Researcher: The target is bacterial aspartate 1-decarboxylase: MMRVMLKSKISYAKITSHELYYKGSITIDEEIMEKADLREGEKVEVLNLNNGERLETYAIKGTRQSGVICLNGPSARLGYTGDTIFILSYGFYADEEVVRLKARFVELDDKNKITNTYMA

The starting nanobody, numbered straight along its chain, is: QVQLQESGGGLVQPGGSLRLSCAASGRTSGSNDMGWFRQAPGKGREFVASIIVATDYTDYTDSVKGRFTISRDNAKNTMYLQMNNLKPEDTATYYCARIRVPPDLESEEYYGHWGQGTQVTVSS

The two are predicted to dock like this:
Amino acid sequence: MMRVMLKSKISYAKITSHELYYKGSITIDEEIMEKADLREGEKVEVLNLNNGERLETYAIKGTRQSGVICLNGPSARLGYTGDTIFILSYGFYADEEVVRLKARFVELDDKNKITNTYMA
Amino acid sequence: QVQLQESGGGLVQPGGSLRLSCAASGRTSGSNDMGWFRQAPGKGREFVASIIVATDYTDYTDSVKGRFTISRDNAKNTMYLQMNNLKPEDTATYYCARIRVPPDLESEEYYGHWGQGTQVTVSS
């Protein structure tokens, strides 16, 4: 039996910009993506703490250590610069894989600097 | 539509200083992040500096690190480039541009709404 399980969670990310007239995606600082085990093109769910909106999109790399997090295309309608979001990724796991599964967690400060990483 | 106007260029002796300004006008949506590029005679346009206002991230090309400082006054919607210890190799037309899509802040293809340019000439 296959289960959909949390694989990665980026907490307290600050939206730094949005670009309505670009391909629908979320741009994420490459270092943050690496620490969260997110690959370019990977599907993510975005939860907006400020307005309660939820959206699904795919991740693209932003300049490493810039702290950029940008909502592009239709996603740009669901958040404003300065909003706090959570970015989640889910994986498909067999029952035997779930027993040893540890999701990756990345926590950010108000400048999108990595303050904590852990597996749980 | 955003319009950008550079100012502050001129002729200066080696070791001198200039401050370039880039005033943005018109309605903006999305990013207020910006950068400076320059083009010397006979060369392509090259990245100089960029700023991401929300994170205080700045980036500079190696040849200007420690001499140039990029900054932004959000109340005036104006970006500045303070250029100190100027050298003849800094002679170029300087352009400001708004970051349109920030995957790569050094590549001009991810910038839009370019200014007309301001000339900086460093000579004895």

Modeller: All the structures and binding changes here are computational predictions, not experimental observations.

Researcher: The starting nanobody is the template for the first trial. What happens when it takes Gly30Leu/Pro102Val?

Modeller: Computed binding goes down. The mutations put branched hydrophobic side chains into CDR1 and CDR3, but neither the template nor the variant settles reliably on the target, so there are no contacts to explain the drop.

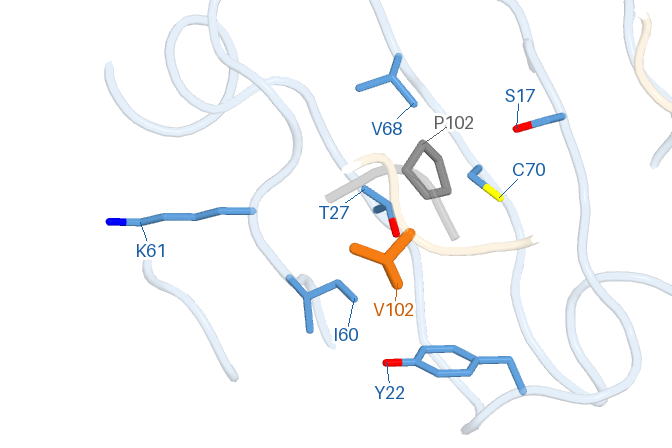
Binder mutation Pro102Val near target Tyr22, Thr27, Val68 and Cys70, with the old side chain gray, the new one orange and target residues blue. Dashes in these pictures mark polar contacts in a single prediction; the discussion ignores those that don't recur across predictions.

Researcher: What about Asp33Tyr/Ala54Ser/Tyr57Phe/Pro102Ile, spread over all three binding loops?

Modeller: It ranks worse than the template. CDR1 trades an acid for an aromatic ring, CDR2 gains a hydroxyl at 54 and loses one at 57, and CDR3 gives up a proline. The binding position remains uncertain, leaving the cause open.

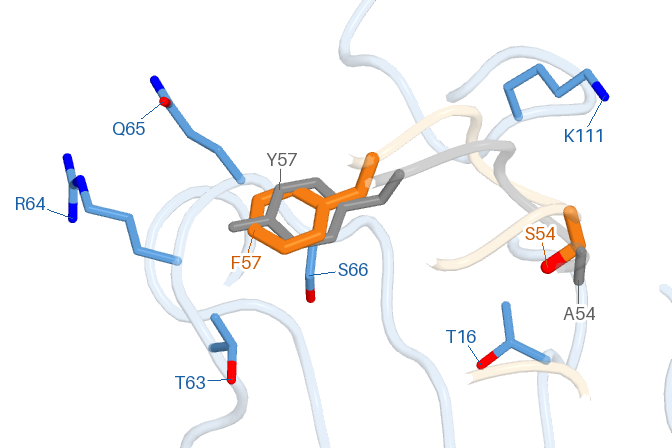
Binder mutations Tyr57Phe/Ala54Ser with target Thr16, Thr63, Gln65 and Ser66.

Researcher: And Thr55Ile/Tyr57Phe, within CDR2?

Modeller: That pair is computed to be unfavorable. Both mutations remove a hydroxyl and make the loop more hydrophobic, though without a dependable model of the complex I cannot say whether that matters.

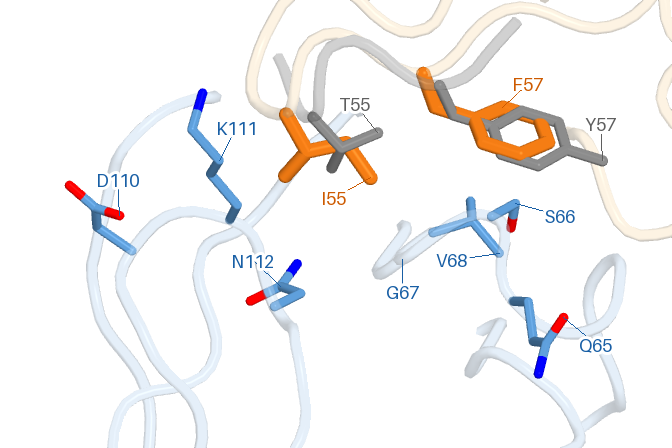
Binder mutations Thr55Ile/Tyr57Phe with target Gln65, Ser66, Gly67 and Lys111.

Researcher: How does Thr55Ala/Arg98Asp/Pro102Ile/Pro103Ile fare?

Modeller: Computed binding goes down. Besides a shorter side chain in CDR2, the variant has a reversed charge in CDR3 and loses the consecutive prolines that restrict that loop's backbone. No trustworthy interface appears.

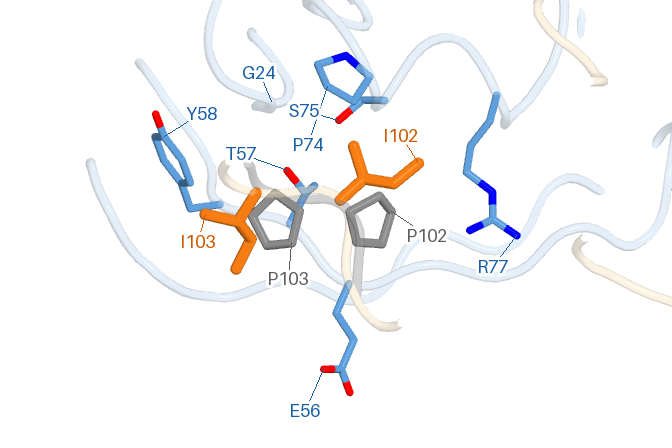
An overlay of binder mutations Pro102Ile/Pro103Ile near target Tyr58, Pro74, Ser75 and Arg77.

Researcher: Suppose the template takes Ser31Tyr/Ala54Thr/Tyr57Arg/Arg98Gly.

Modeller: The result ranks worse. CDR1 gains a ring, CDR2 becomes more polar and positive, and CDR3 swaps an arginine for flexible glycine. The nanobody still has no clear placement, so none of this can be tied to a contact.

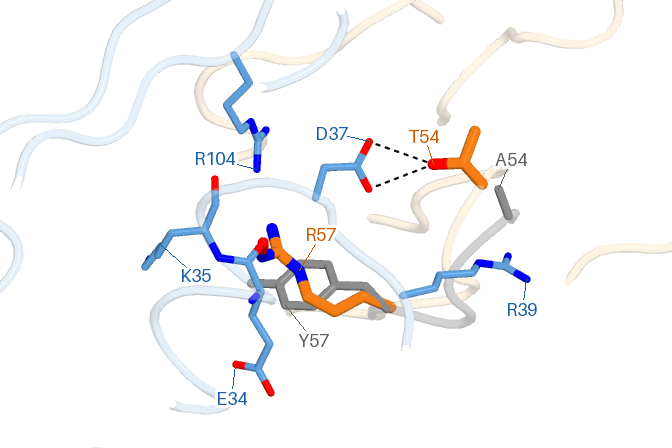
An overlay of binder mutations Tyr57Arg/Ala54Thr near target Glu34, Lys35, Asp37 and Arg39.

Researcher: What does Ala54Asp/Tyr57His/Val101Tyr/Asp104Tyr do?

Modeller: It is computed to be unfavorable. Tyrosines often serve antibody interfaces well, offering both a broad ring and a hydroxyl, but adding them to CDR3 alongside these CDR2 changes yields no convincing complex. The starting sequence remains the template.

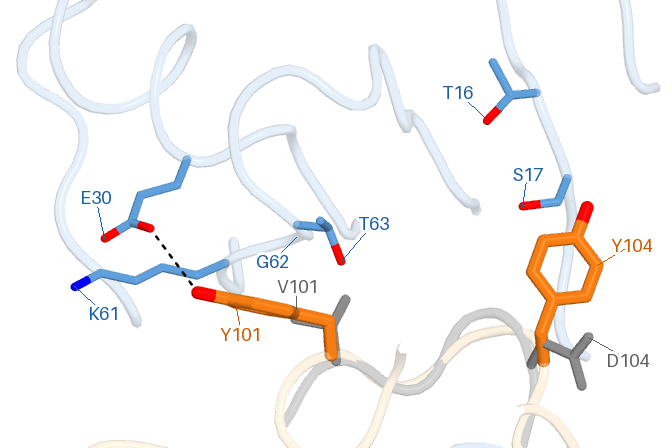
An overlay of binder mutations Val101Tyr/Asp104Tyr near target Thr16, Ser17, Lys61 and Thr63.

Researcher: What comes of Val101Ile/Pro103Val in CDR3?

Modeller: Computed binding goes up sharply, and this becomes the template. The nanobody now takes a credible position, with its Ile101 resting against target Glu19 and Tyr22. The backbone of binder Val103 hydrogen-bonds to target Thr63, including a backbone-to-backbone bond.

Proline has no backbone NH to donate and limits a loop's shape, so replacing it may let CDR3 pair with the target's main chain. The mutations arrive together, however, and the earlier variant containing Pro103Ile ranks worse, so removing that proline is no guarantee.

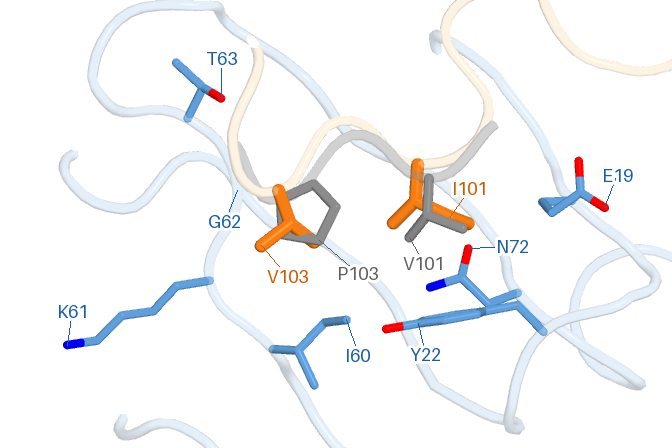
Binder mutations Val101Ile/Pro103Val with target Glu19, Tyr22 and Thr63.

Researcher: On this new template, what is the effect of Gly30Arg/Pro102Ala?

Modeller: The variant ranks worse. In CDR1, the backbone of binder Gly30 hydrogen-bonds to target His18 and Thr81, whereas arginine only leans on His18. In CDR3, binder Pro102 nestles against target Thr27, Val68 and Cys70. Alanine keeps the bonds to target Thr63, but of that packing it retains only Val68. Next door, binder Val103 loses its backbone-to-backbone bond with Thr63.

Glycine may allow a close approach that arginine cannot, and the proline ring probably both fills space and positions its neighbor. Either loss could account for the decline.

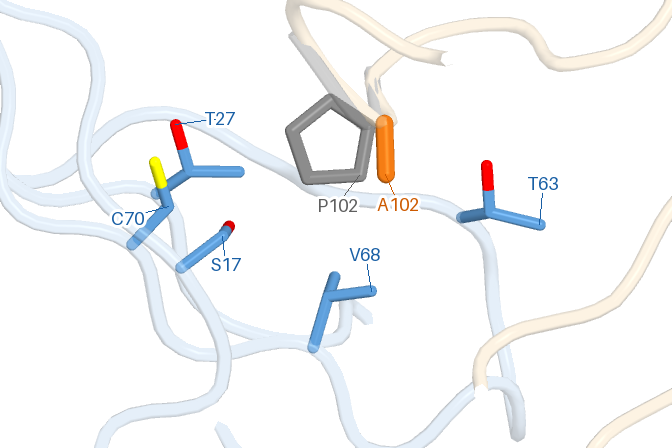
Binder mutation Pro102Ala with target Thr27, Thr63, Val68 and Cys70.

Researcher: How about Asp33Trp/Tyr57Leu/Pro102Asp/Val103Glu?

Modeller: Computed binding goes down steeply, and the complex is no longer reliably placed. In the template, binder Asp33 only grazes target Thr16 and Ser17, while binder Tyr57 lies against target Thr63, Gln65 and Ser66. The variant removes that ring and puts acids at 102 and 103, where CDR3 presses against the target. Burying charge there would plausibly be costly, though the bulky tryptophan might also interfere.

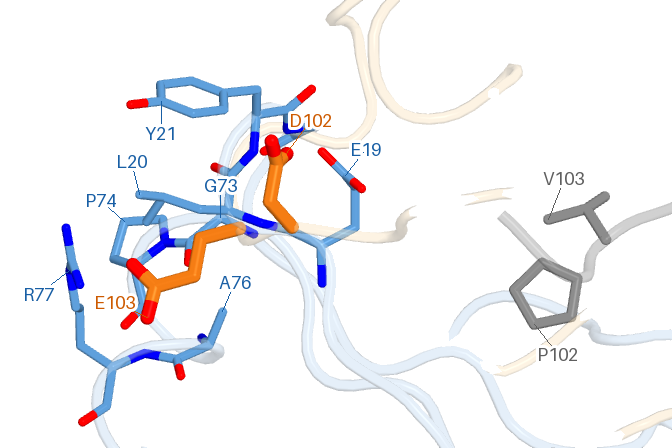
An overlay of binder mutations Val103Glu/Pro102Asp near target Glu19, Tyr21, Tyr22 and Arg77.

Researcher: And Ser31Gly/Ile52Lys/Tyr57His/Leu105Phe?

Modeller: That ranks far worse, with no dependable binding position left. All the replaced residues touch the target in the template: Ser31 meets target Ser17, Ile52 meets target Val68, and Tyr57 and Leu105 both meet target Thr63. Charged lysine seems a poor partner for a valine, histidine offers a smaller ring, and phenylalanine may crowd the leucine's space. Their separate effects are unknown.

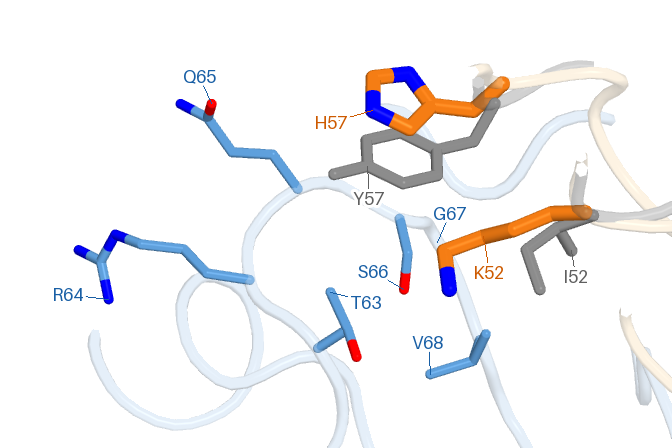
An overlay of binder mutations Tyr57His/Ile52Lys near target Thr63, Gln65, Ser66 and Val68.

Researcher: Where does Ser31Asp/Thr55Gly/Arg100Ile/Pro102Arg come out?

Modeller: It is computed to be strongly unfavorable, and the placement becomes uncertain. In the template, binder Arg100 forms a salt bridge with target Glu19 and a hydrogen bond to the backbone of target Tyr21, and an isoleucine side chain can do neither. Binder Thr55 bonds to the backbone of target Ser66 and sits against Gly67, using a side chain that glycine lacks. The variant also puts an acid beside target Ser17 and a long, charged arginine in the space Pro102 fills. Any of these could contribute.

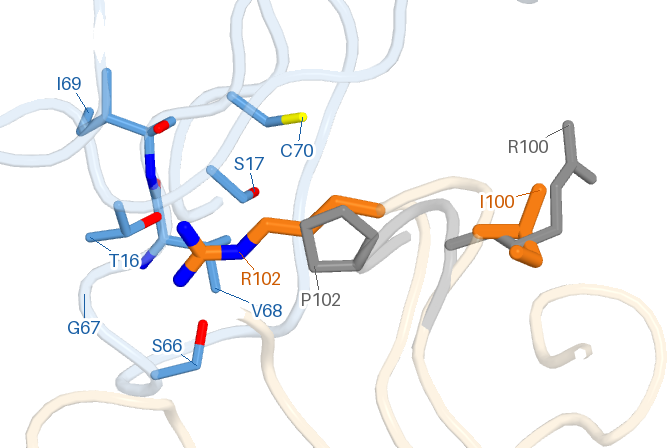
An overlay of binder mutations Pro102Arg/Arg100Ile near target Thr16, Ser17, Val68 and Cys70.

Researcher: What happens with Tyr57Glu/Pro102Asn?

Modeller: There is a large drop in computed binding, and no credible complex remains. Both mutations replace a ring with a flexible polar side chain. Glutamate probably cannot cover target Thr63, Gln65 and Ser66 as tyrosine does, and asparagine seems less suited than proline to the largely nonpolar patch of target Thr27, Val68 and Cys70.

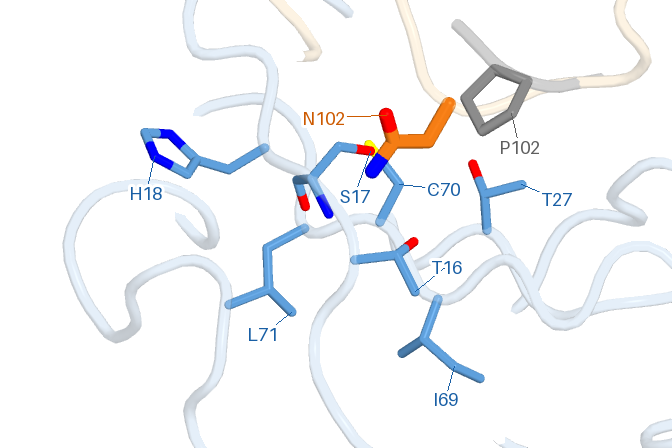
An overlay of binder mutation Pro102Asn near target Ser17, His18, Thr27 and Cys70.

Researcher: What about Ser31Gly/Ala54Val/Asp56Glu/Ile101Val?

Modeller: This ranks better and becomes the template. Binder Val54 contacts target Thr16 as alanine did, with more nonpolar surface to offer, and the longer Glu56 preserves the salt bridge to target Lys111. Position 101 returns to its original valine and still meets target Glu19 and Tyr22, so isoleucine is not needed in this setting.

Binder Gly31 gives up serine's contact with target Ser17 and just brushes Thr81. Nearby, binder Ser29 gains a backbone hydrogen bond to target His18, and Gly30 now pairs with that residue's backbone. The extra glycine may let CDR1 settle more closely, but the gain belongs to the set, and Ser31Gly also appears in an earlier variant that ranks far worse.

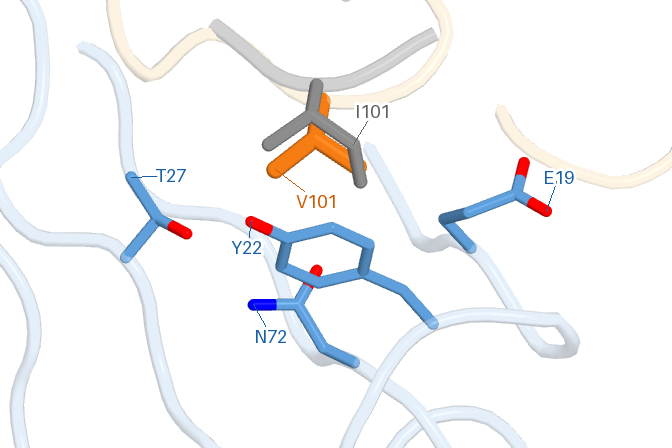
Binder mutation Ile101Val with target Glu19, Tyr22, Thr27 and Asn72.

Researcher: From that template, how does Tyr57Asn/Tyr110Phe do?

Modeller: It ranks far worse, and the nanobody loses its well-defined position. Binder Tyr110, in CDR3, makes only glancing contact with target Tyr22, whereas Tyr57 spreads across target Thr63, Gln65 and Ser66. Shrinking that ring to asparagine is the likelier cause, although the hydroxyl lost at 110 could matter to the loop's shape.

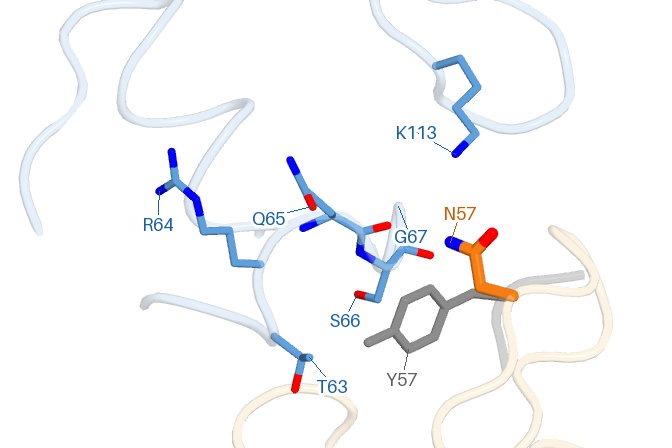
An overlay of binder mutation Tyr57Asn near target Thr63, Arg64, Gln65 and Ser66.

Researcher: And Ser29Ile/Tyr57Met?

Modeller: Computed binding goes down a long way. Binder Ile29 keeps the bond to target His18, which runs through the backbone and needs no serine hydroxyl. Binder Met57 reaches only target Ser66, losing Thr63 and Gln65. This suggests that a flexible hydrophobic chain cannot stand in for tyrosine's flat ring, though a cost from Ile29 is not excluded.

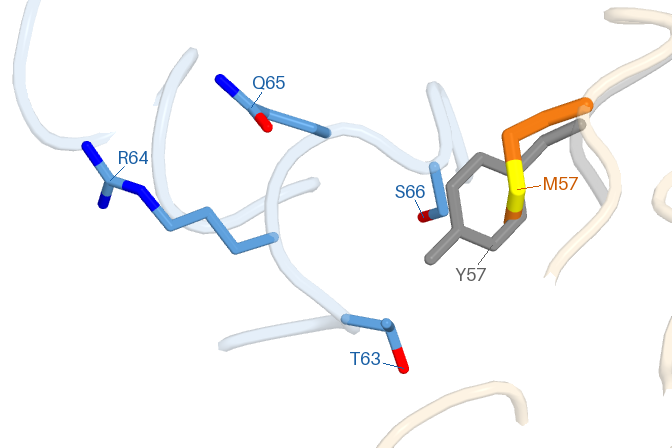
Binder mutation Tyr57Met with target Thr63, Arg64, Gln65 and Ser66.

Researcher: Which design is best overall?

Modeller: The current template, which carries Ser31Gly/Ala54Val/Asp56Glu/Pro103Val relative to the start. It ranks far better than the starting nanobody, although its predicted interface is only moderately certain.

Its sequence is: QVQLQESGGGLVQPGGSLRLSCAASGRTSGGNDMGWFRQAPGKGREFVASIIVVTEYTDYTDSVKGRFTISRDNAKNTMYLQMNNLKPEDTATYYCARIRVPVDLESEEYYGHWGQGTQVTVSS

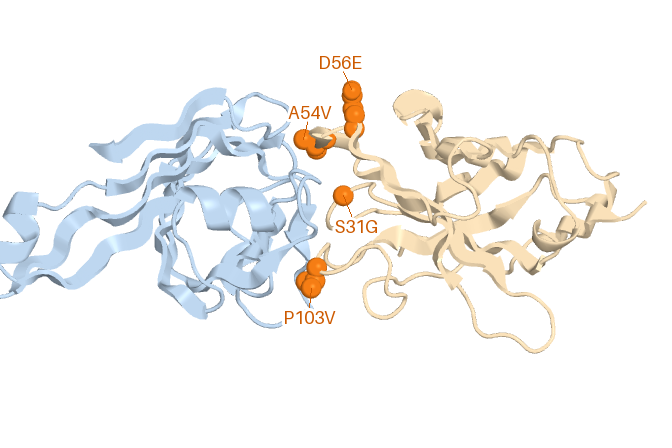
The whole final complex, with the target pale blue, the binder pale orange and side chains that differ from the start as orange spheres.

Researcher: So what does this target want from a binder?

Modeller: The predictions favor a CDR3 whose backbone bonds to target Thr63 through positions 102, 103 and 105. That design keeps Pro102 against target Thr27, Val68 and Cys70, with valine at 103 and leucine at 105. Valine or isoleucine at 101 suits target Glu19 and Tyr22, and binder Arg98 and Arg100 supply positive charge for salt bridges to Glu19.

In CDR2, they favor Tyr57 across target Thr63, Gln65 and Ser66, an acid at 56 facing target Lys111, and the Thr55 hydroxyl for the backbone of target Ser66. Aliphatic side chains at 52 and 54 meet target Val68 and Thr16. In CDR1, small residues at 29 to 31 appear to help the backbone reach target His18 and Thr81.

The changes to avoid are replacing Tyr57 or Pro102, adding bulk at 30, putting charge at 52, 102 or 103, and removing the polar side chains at 55 or 100. Each of these comes bundled with other mutations, so the advice for any single position is an inference from the modelled contacts.